User: The target is a nuclear transport factor 2 family protein from Aquimarina, possibly just one domain of it.

Target sequence: MLGTGCNNQKEKQNFSIEKDQKSVMAILKILDNHTISTEDKMKVWVDDLVHMAPNQPLITDKMALIAHIDKEKEFGFADMKHEITEIHSYQEIVVMQGKVTGTFYPANTETSNTFSTKNLFVFRRIKNDSLKIWKVIFNMTS

Starting nanobody, numbered sequentially along the chain: QVQLQESGGGLVQAGGSLRLSCAASGNIENLYLMGWYRQAPGKEREFVAAINSNGSTTYADSVKGRFTISRDNAKNTVYLQMNSLKPEDTAVYYCASPFTGYWGQGTQVTVSS

Structure prediction before any mutation:
């Protein structure tokens, strides 16, 4: 019975690593751009999201995340650049380790502050093998 | 959840100095960016100065060389030393934690000519 009685067919793999990398990059570019509306940014998240910012309570619902993003706009805006360090595709999810370099522009001034983070994202596969952000955790590195 | 409380505002003659303090309540010691904004009557709230957790500072052009932001992590307090004050510096000054979304209640600074 050593392997000869087992079905040797793999489970059908219905994802492409190349497509997943492109999808993740497209989602990250939406997050990077401060000119994209909160409404449009929310389209890349699942409804049962988990957002884990440093030193803040979990945010587990889209309306709370919208409020959080809109509150931050009172202070200024940021442009970011997400970089993928590692990405791993699985049947149900994609896991991405990355980092951000960013520039915060305080309201009504010409000056700016740079910052950086380290991040872990979990994306969920949804209809037609598209991806949405399910969970993110990040910490400031500078 | 975090409360920011300013103190040290008041009336001062042009050329004078004031030091503002902002005490954070609770156990939050790692606010990554802390700062000061100000709002003069009839104007929009504007950025003044910020200090991040590694001590790097940023200033609005209008206050560079006159104002100094500093941080005392043991006291959970941020300071704004304001020197060479001008009537144009008259405003309500707000302590801010931009990355966490918290504002203080504001303290009035009035600079007379």
């Amino acid at each position: 019975m050593l392997g000869t009685g087992c079905n040797n067919q793999k489970e059908k793999q219905n994802f492409s690593i190349e497509k997943d990398q492109k999808s993740v990059m497209a989602i990250l570019k939406i997050l990077d751009n401060h000119t994209i509306s909160t409404e449009d940014k929310m389209k890349v998240w699942v409804d049962d999201l988990v957002h884990m910012a440093p030193n803040q309570p979990l945010i587990t619902d889209k309306m709370a995340l919208i409020a959080h993003i809109d509150k931050e706009k009172e202070f200024g805006f940021a442009d970011m650049k997400h970089e993928i360090t590692e990405i791993h595709s699985y049947q149900e999810i994609v896991v991405m380790q990355g980092k951000v370099t960013g520039t915060f522009y305080p309201a009504n001034t010409e000056t700016s502050n740079t910052f950086s983070t380290k991040n872990l994202f979990v994306f969920r596969r949804i209809k037609n093998d598209s991806l949405k952000i399910w969970k993110v955790i990040f910490n400031m590195t500078s | 959840q975090v409360q920011l409380q300013e103190s040290g505002g008041g009336l001062v003659q042009a050329g004078g100095s004031l030091r503002l303090s902002c005490a954070a309540s609770g156990n939050i010691e790692n606010l990554y960016l802390m700062g000061w904004y100000r709002q003069a009557p009839g104007k929009e709230r504007e950025f003044v100065a910020a200090i991040n957790s590694n001590g790097s500072t940023t200033y609005a052009d209008s206050v560079k060389g006159r104002f100094t932001i500093s941080r005392d992590n043991a006291k959970n307090t941020v300071y704004l030393q304001m020197n060479s004050l001008k009537p144009e510096d008259t405003a309500v000054y707000y302590c801010a934690s931009p990355f966490t979304g918290y504002w203080g209640q504001g303290t009035q600074v009035t600079v007379s000519s």

Expert: Every structure here is a computed model of the complex, and every binding outcome is a prediction drawn from those models.

User: What happens with A to L at position 96?

Expert: It is predicted to destabilize the complex severely. The binder's A96, in CDR3, rests against the target's F75, and with leucine the model finds no reliable binding arrangement. There is probably too little room for a larger side chain.

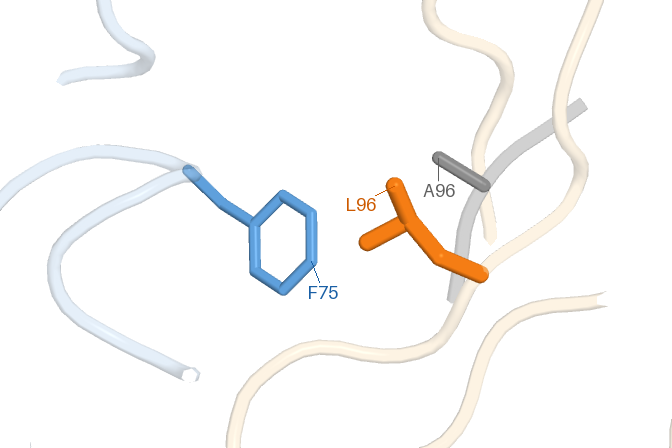
A to L at position 96 beside target F75, with the old side chain gray, the new one orange and target residues blue. Dashes in these pictures mark polar contacts in a single prediction; some don't hold up in repeat predictions, and the text doesn't count them.

User: And G to Y at position 101?

Expert: Predicted affinity rises, and this variant becomes the current lead. The CDR3 glycine only grazes target K71 and F75, whereas tyrosine lies against H68, K71, E72 and F75 on a target helix. Binder Y32 also gains a hydrogen bond to the backbone of target M140. The likely benefit is that a side chain now covers helix surface that glycine leaves bare.

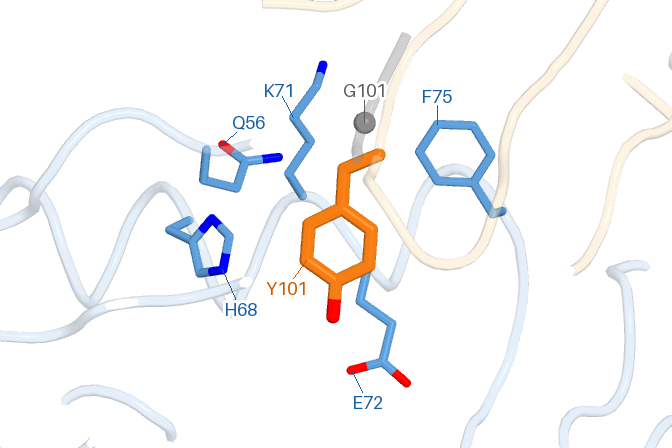
G to Y at position 101, with target Q56, H68, K71, E72 and F75.

User: What about Y to F at position 101?

Expert: It is predicted to be tolerated, with no real change, so the current lead keeps tyrosine. Phenylalanine meets the same target residues, suggesting that the hydroxyl adds little.

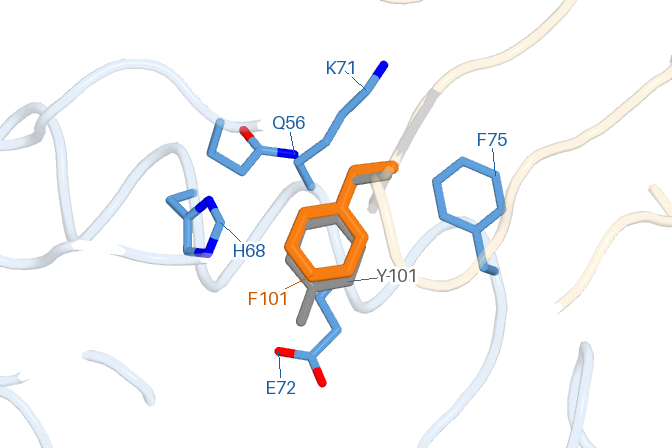
Y to F at position 101, with target Q56, H68, K71, E72 and F75.

User: How does T to E at position 100 fare?

Expert: It ranks about level with the current lead and is not kept. Both residues at this CDR3 position touch target N55 and make a backbone hydrogen bond to Q56. Glutamate adds a hydrogen bond to N55, but exposed polar groups give up water to pair, which may cancel the gain.

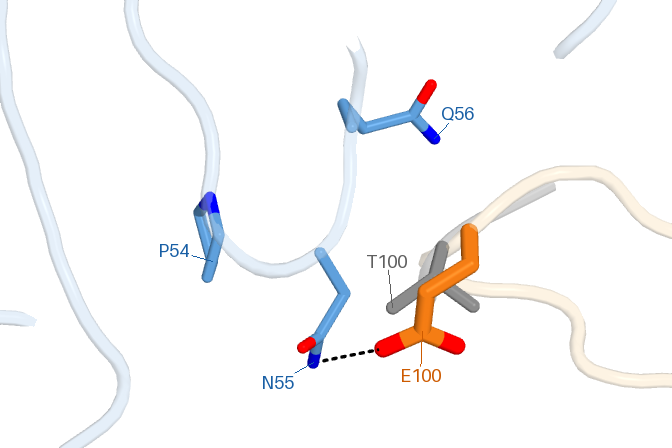
T to E at position 100, with target P54, N55 and Q56.

User: Suppose we combine Y to W at position 32, F to V at position 99 and T to R at position 100.

Expert: The combination is predicted to be very damaging, and no dependable pose emerges. In the current lead, Y32 of CDR1 contacts target M140 and S142, F99 sits against target F104, F115 and M140, and T100 meets the loop at N55 and Q56. Valine could leave that hydrophobic patch underfilled, and tryptophan or arginine could crowd their sites, but the edits cannot be judged separately.

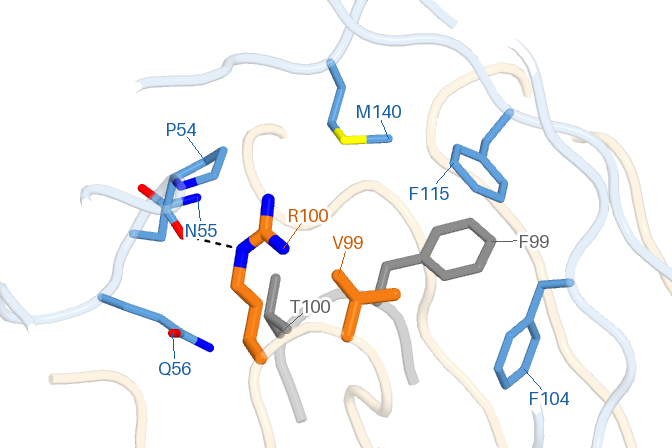
T to R at position 100 and F to V at position 99, with target P54, N55, Q56, F104, F115 and M140.

User: What does S to N at position 97 do?

Expert: Predicted affinity falls sharply, and the model cannot place the binder with confidence. Binder S97 only brushes target F75, so its contacts do not explain this. A small residue may be needed to preserve the shape of CDR3.

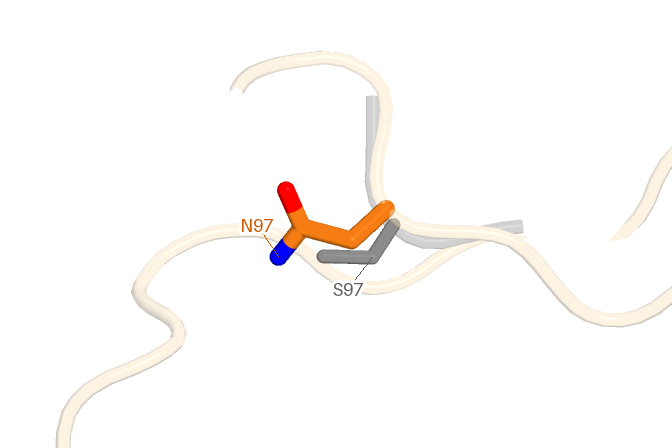
S to N at position 97, with no target residue near enough to be drawn.

User: How about P to I at position 98 with T to E at position 100?

Expert: The pair is predicted to stabilize the complex, and both edits enter the current lead. Isoleucine touches target F75 and F104, as proline does. E100 gains a hydrogen bond to target N55 and loses the backbone bond to Q56, which binder F99 now makes. Binder E29 adds a backbone bond to N55, and Y32 moves its hydrogen bond from the backbone of target M140 to that of T114.

Since the glutamate alone changes little, isoleucine is the likelier cause, though the two may cooperate. It could fit the two aromatic rings better or free the loop from proline's constraint.

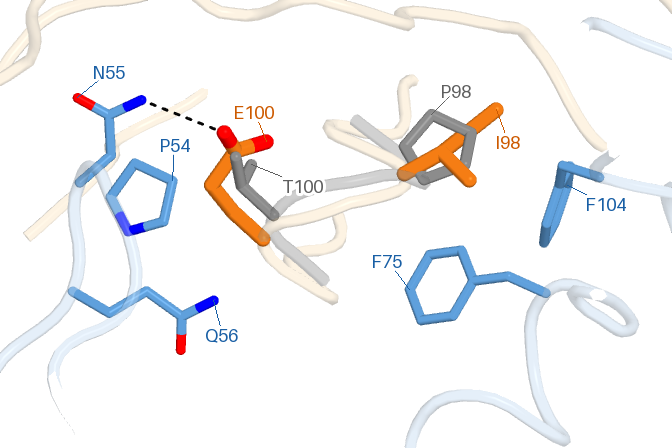
T to E at position 100 and P to I at position 98, with target P54, N55, Q56, F75 and F104.

User: Take N to S at position 52, T to S at position 58 and Y to F at position 101.

Expert: This variant ranks higher and becomes the current lead, carrying all three edits. In CDR2, position 52 has no consistent target contact either way, and S58 keeps threonine's contact with target T111 and hydrogen bond to N113. F101 covers the same helix residues while losing a hydrogen bond that tyrosine makes to target E72 in the preceding lead. These contacts do not account for the gain, and no single edit can take the credit.

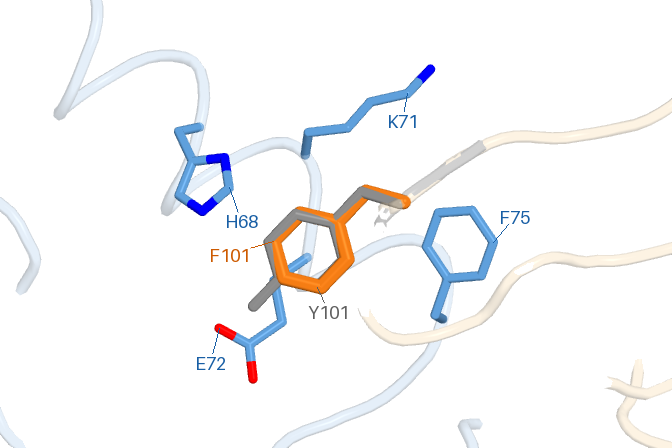
Y to F at position 101, with target H68, K71, E72 and F75.

User: What comes of N to T at position 30?

Expert: Predicted affinity holds steady, and the current lead stays. Binder N30, in CDR1, makes a backbone hydrogen bond to target N55, while threonine only skims that residue. The bond seems dispensable, perhaps because other binder residues also hold N55.

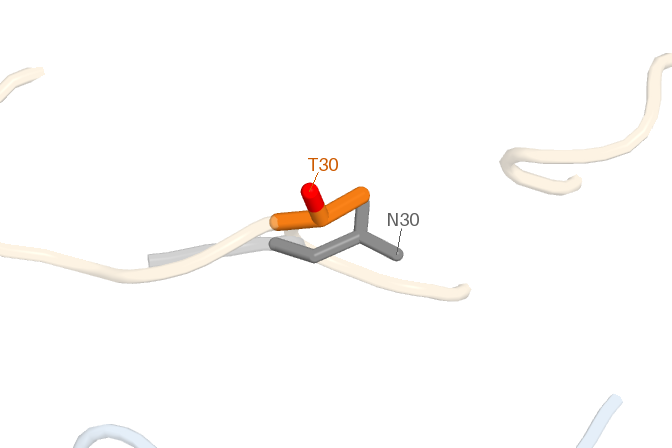
N to T at position 30, with no target residue within drawing range.

User: And L to V at position 33?

Expert: It ranks far lower. Leucine in CDR1 reaches target N113, but the shorter valine makes no lasting target contact. Binder Y32 also loses its contact with target F115 and its bond to the T114 backbone, and binder I28 comes away from target N55. A new backbone bond from E100 to target Q56 does not compensate. Leucine's reach probably helps seat the rest of CDR1.

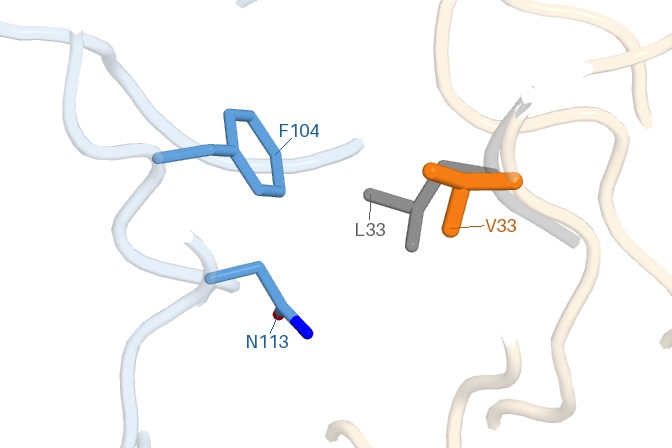
L to V at position 33, with target F104 and N113.

User: What if we make F to Y at position 101?

Expert: The edit is predicted to be neutral, so phenylalanine remains. Either ring lies along target H68, K71, E72 and F75, again suggesting that the hydroxyl matters little.

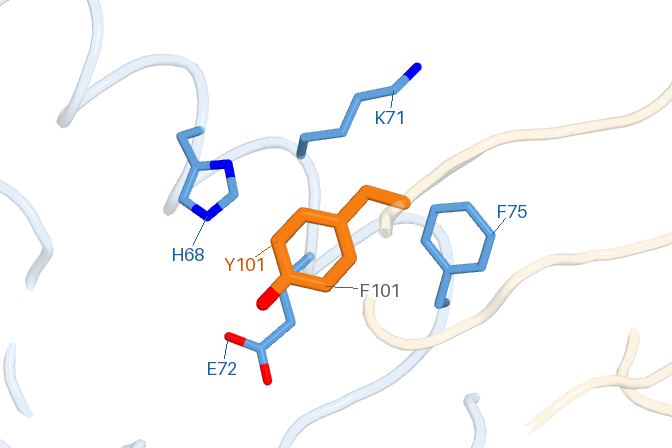
F to Y at position 101, with target H68, K71, E72 and F75.

User: Consider N to E at position 30 with F to D at position 99.

Expert: Together they are predicted to destabilize the complex strongly. E30 retains the backbone bond to target N55, although binder I28 and L31 lose touch with that residue. D99 gives up phenylalanine's contacts with target F104, F115 and M140 and its backbone bond to Q56, which it now hardly reaches. A short, charged side chain suits that hydrophobic patch poorly, making it the main suspect, but neither edit is tested alone.

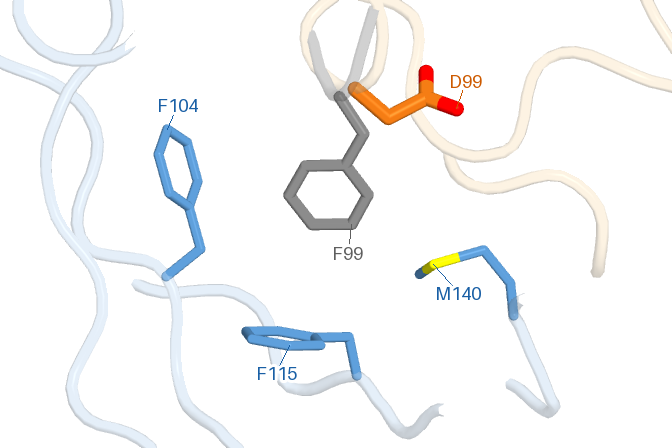
F to D at position 99, with target F104, F115 and M140.

User: What about L to V at position 33, N to F at position 54 and F to S at position 101?

Expert: Predicted affinity drops steeply, with no convincing model of the complex. In the current lead, L33 touches target N113, N54 of CDR2 is at the fringe of target S142, and F101 covers the helix. The valine edit is very damaging by itself and could be explanation enough, so this says little about the other two.

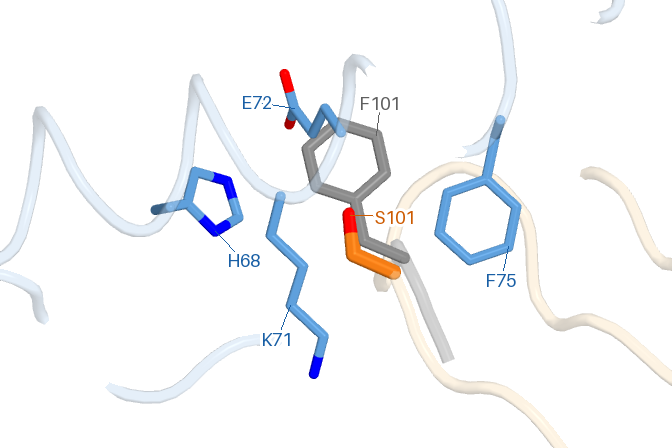
F to S at position 101, with target H68, K71, E72 and F75.

User: How does Y to A at position 59 turn out?

Expert: It is predicted to be tolerated without a gain, and is not adopted. Both residues at this CDR2 position make only glancing contact with target T111, so the ring appears to contribute little to the interface.

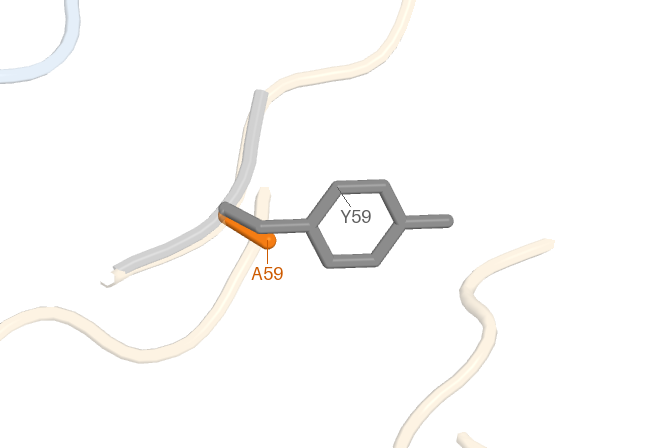
Y to A at position 59, with no target residue close enough to show.

User: And S to T at position 53, S to D at position 56 and F to P at position 101?

Expert: This variant ranks about the same, leaving the current lead in place. In CDR2, position 53 stays clear of the target, and D56 just reaches target N113. Proline loses target H68 but keeps K71, E72 and F75. The backbone bond to target Q56 passes from F99 to E100, which otherwise loses contact with Q56. In this combination at least, a compact nonpolar ring seems to serve as well as an aromatic one.

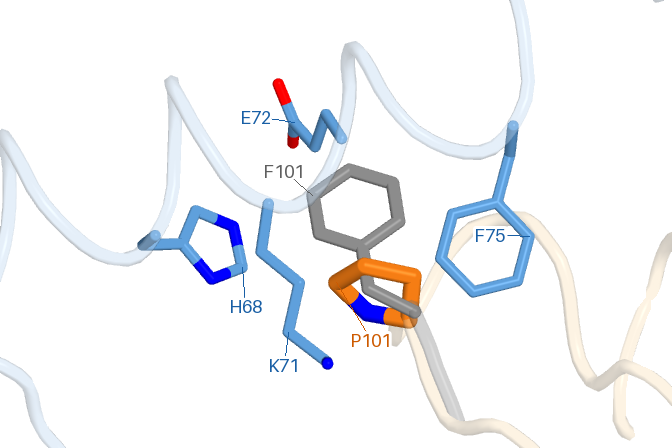
F to P at position 101, with target H68, K71, E72 and F75.

User: What happens with S to E at position 58 and E to L at position 100?

Expert: They are predicted to be highly damaging. E58 still touches target T111 but loses serine's hydrogen bond to N113. L100 trades glutamate's hydrogen bond to target N55 for contact with P54 and a backbone bond to Q56, while still touching N55. Binder N27 and Y102 gain bonds involving backbone atoms with N55, but I28, E29 and N30 lose their hold on it. Either the lost bond to N113 or the rearrangement around N55 could be responsible.

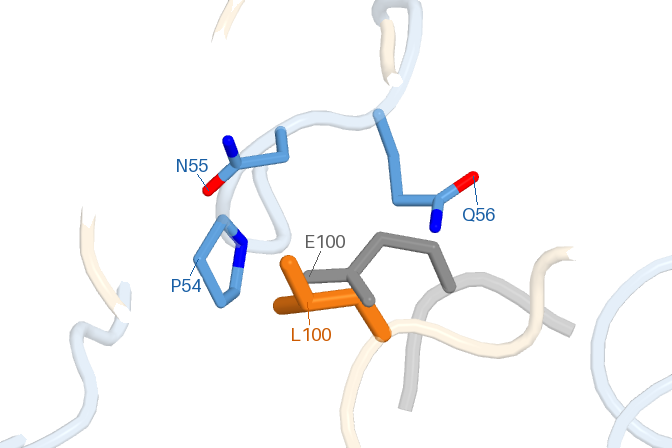
E to L at position 100, with target P54, N55 and Q56.

User: Which design ranks highest overall, and what does this target want?

Expert: The best is the lead with S52, S58, I98, E100 and F101. It ranks far higher than the start, and its interface is modelled with confidence.

Its sequence: QVQLQESGGGLVQAGGSLRLSCAASGNIENLYLMGWYRQAPGKEREFVAAISSNGSTSYADSVKGRFTISRDNAKNTVYLQMNSLKPEDTAVYYCASIFEFYWGQGTQVTVSS

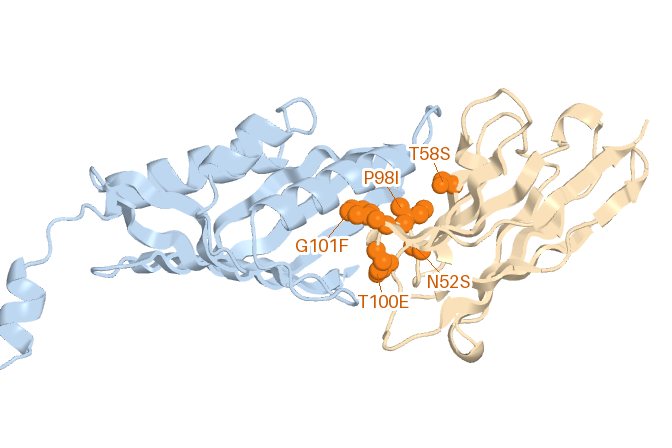
The whole final complex, with the target pale blue, the binder pale orange and side chains that differ from the start as orange spheres.

The predictions favor a largely hydrophobic CDR3: isoleucine at 98 against target F75 and F104, phenylalanine at 99 against F104, F115 and M140, and a ring at 101 over the helix. Phenylalanine and tyrosine do equally well there, and proline is tolerated in combination. Binder framework residues Y37 and W103 also contact target F75, and F47 meets P106, T109 and T111, though these positions go untested.

Around that core, the models favor binder L33 reaching target N113, Y32 lying along the target's strands, a small hydroxyl side chain at 58 bonding to N113, and glutamate or threonine at 100 beside N55. Positions 30 and 59 accept the single edits tried.

The predictions argue against enlarging binder A96 or S97 and against shortening L33. With less certainty, because the edits come in groups, they also disfavor a small or charged residue at 99, glutamate at 58, and leucine or arginine at 100.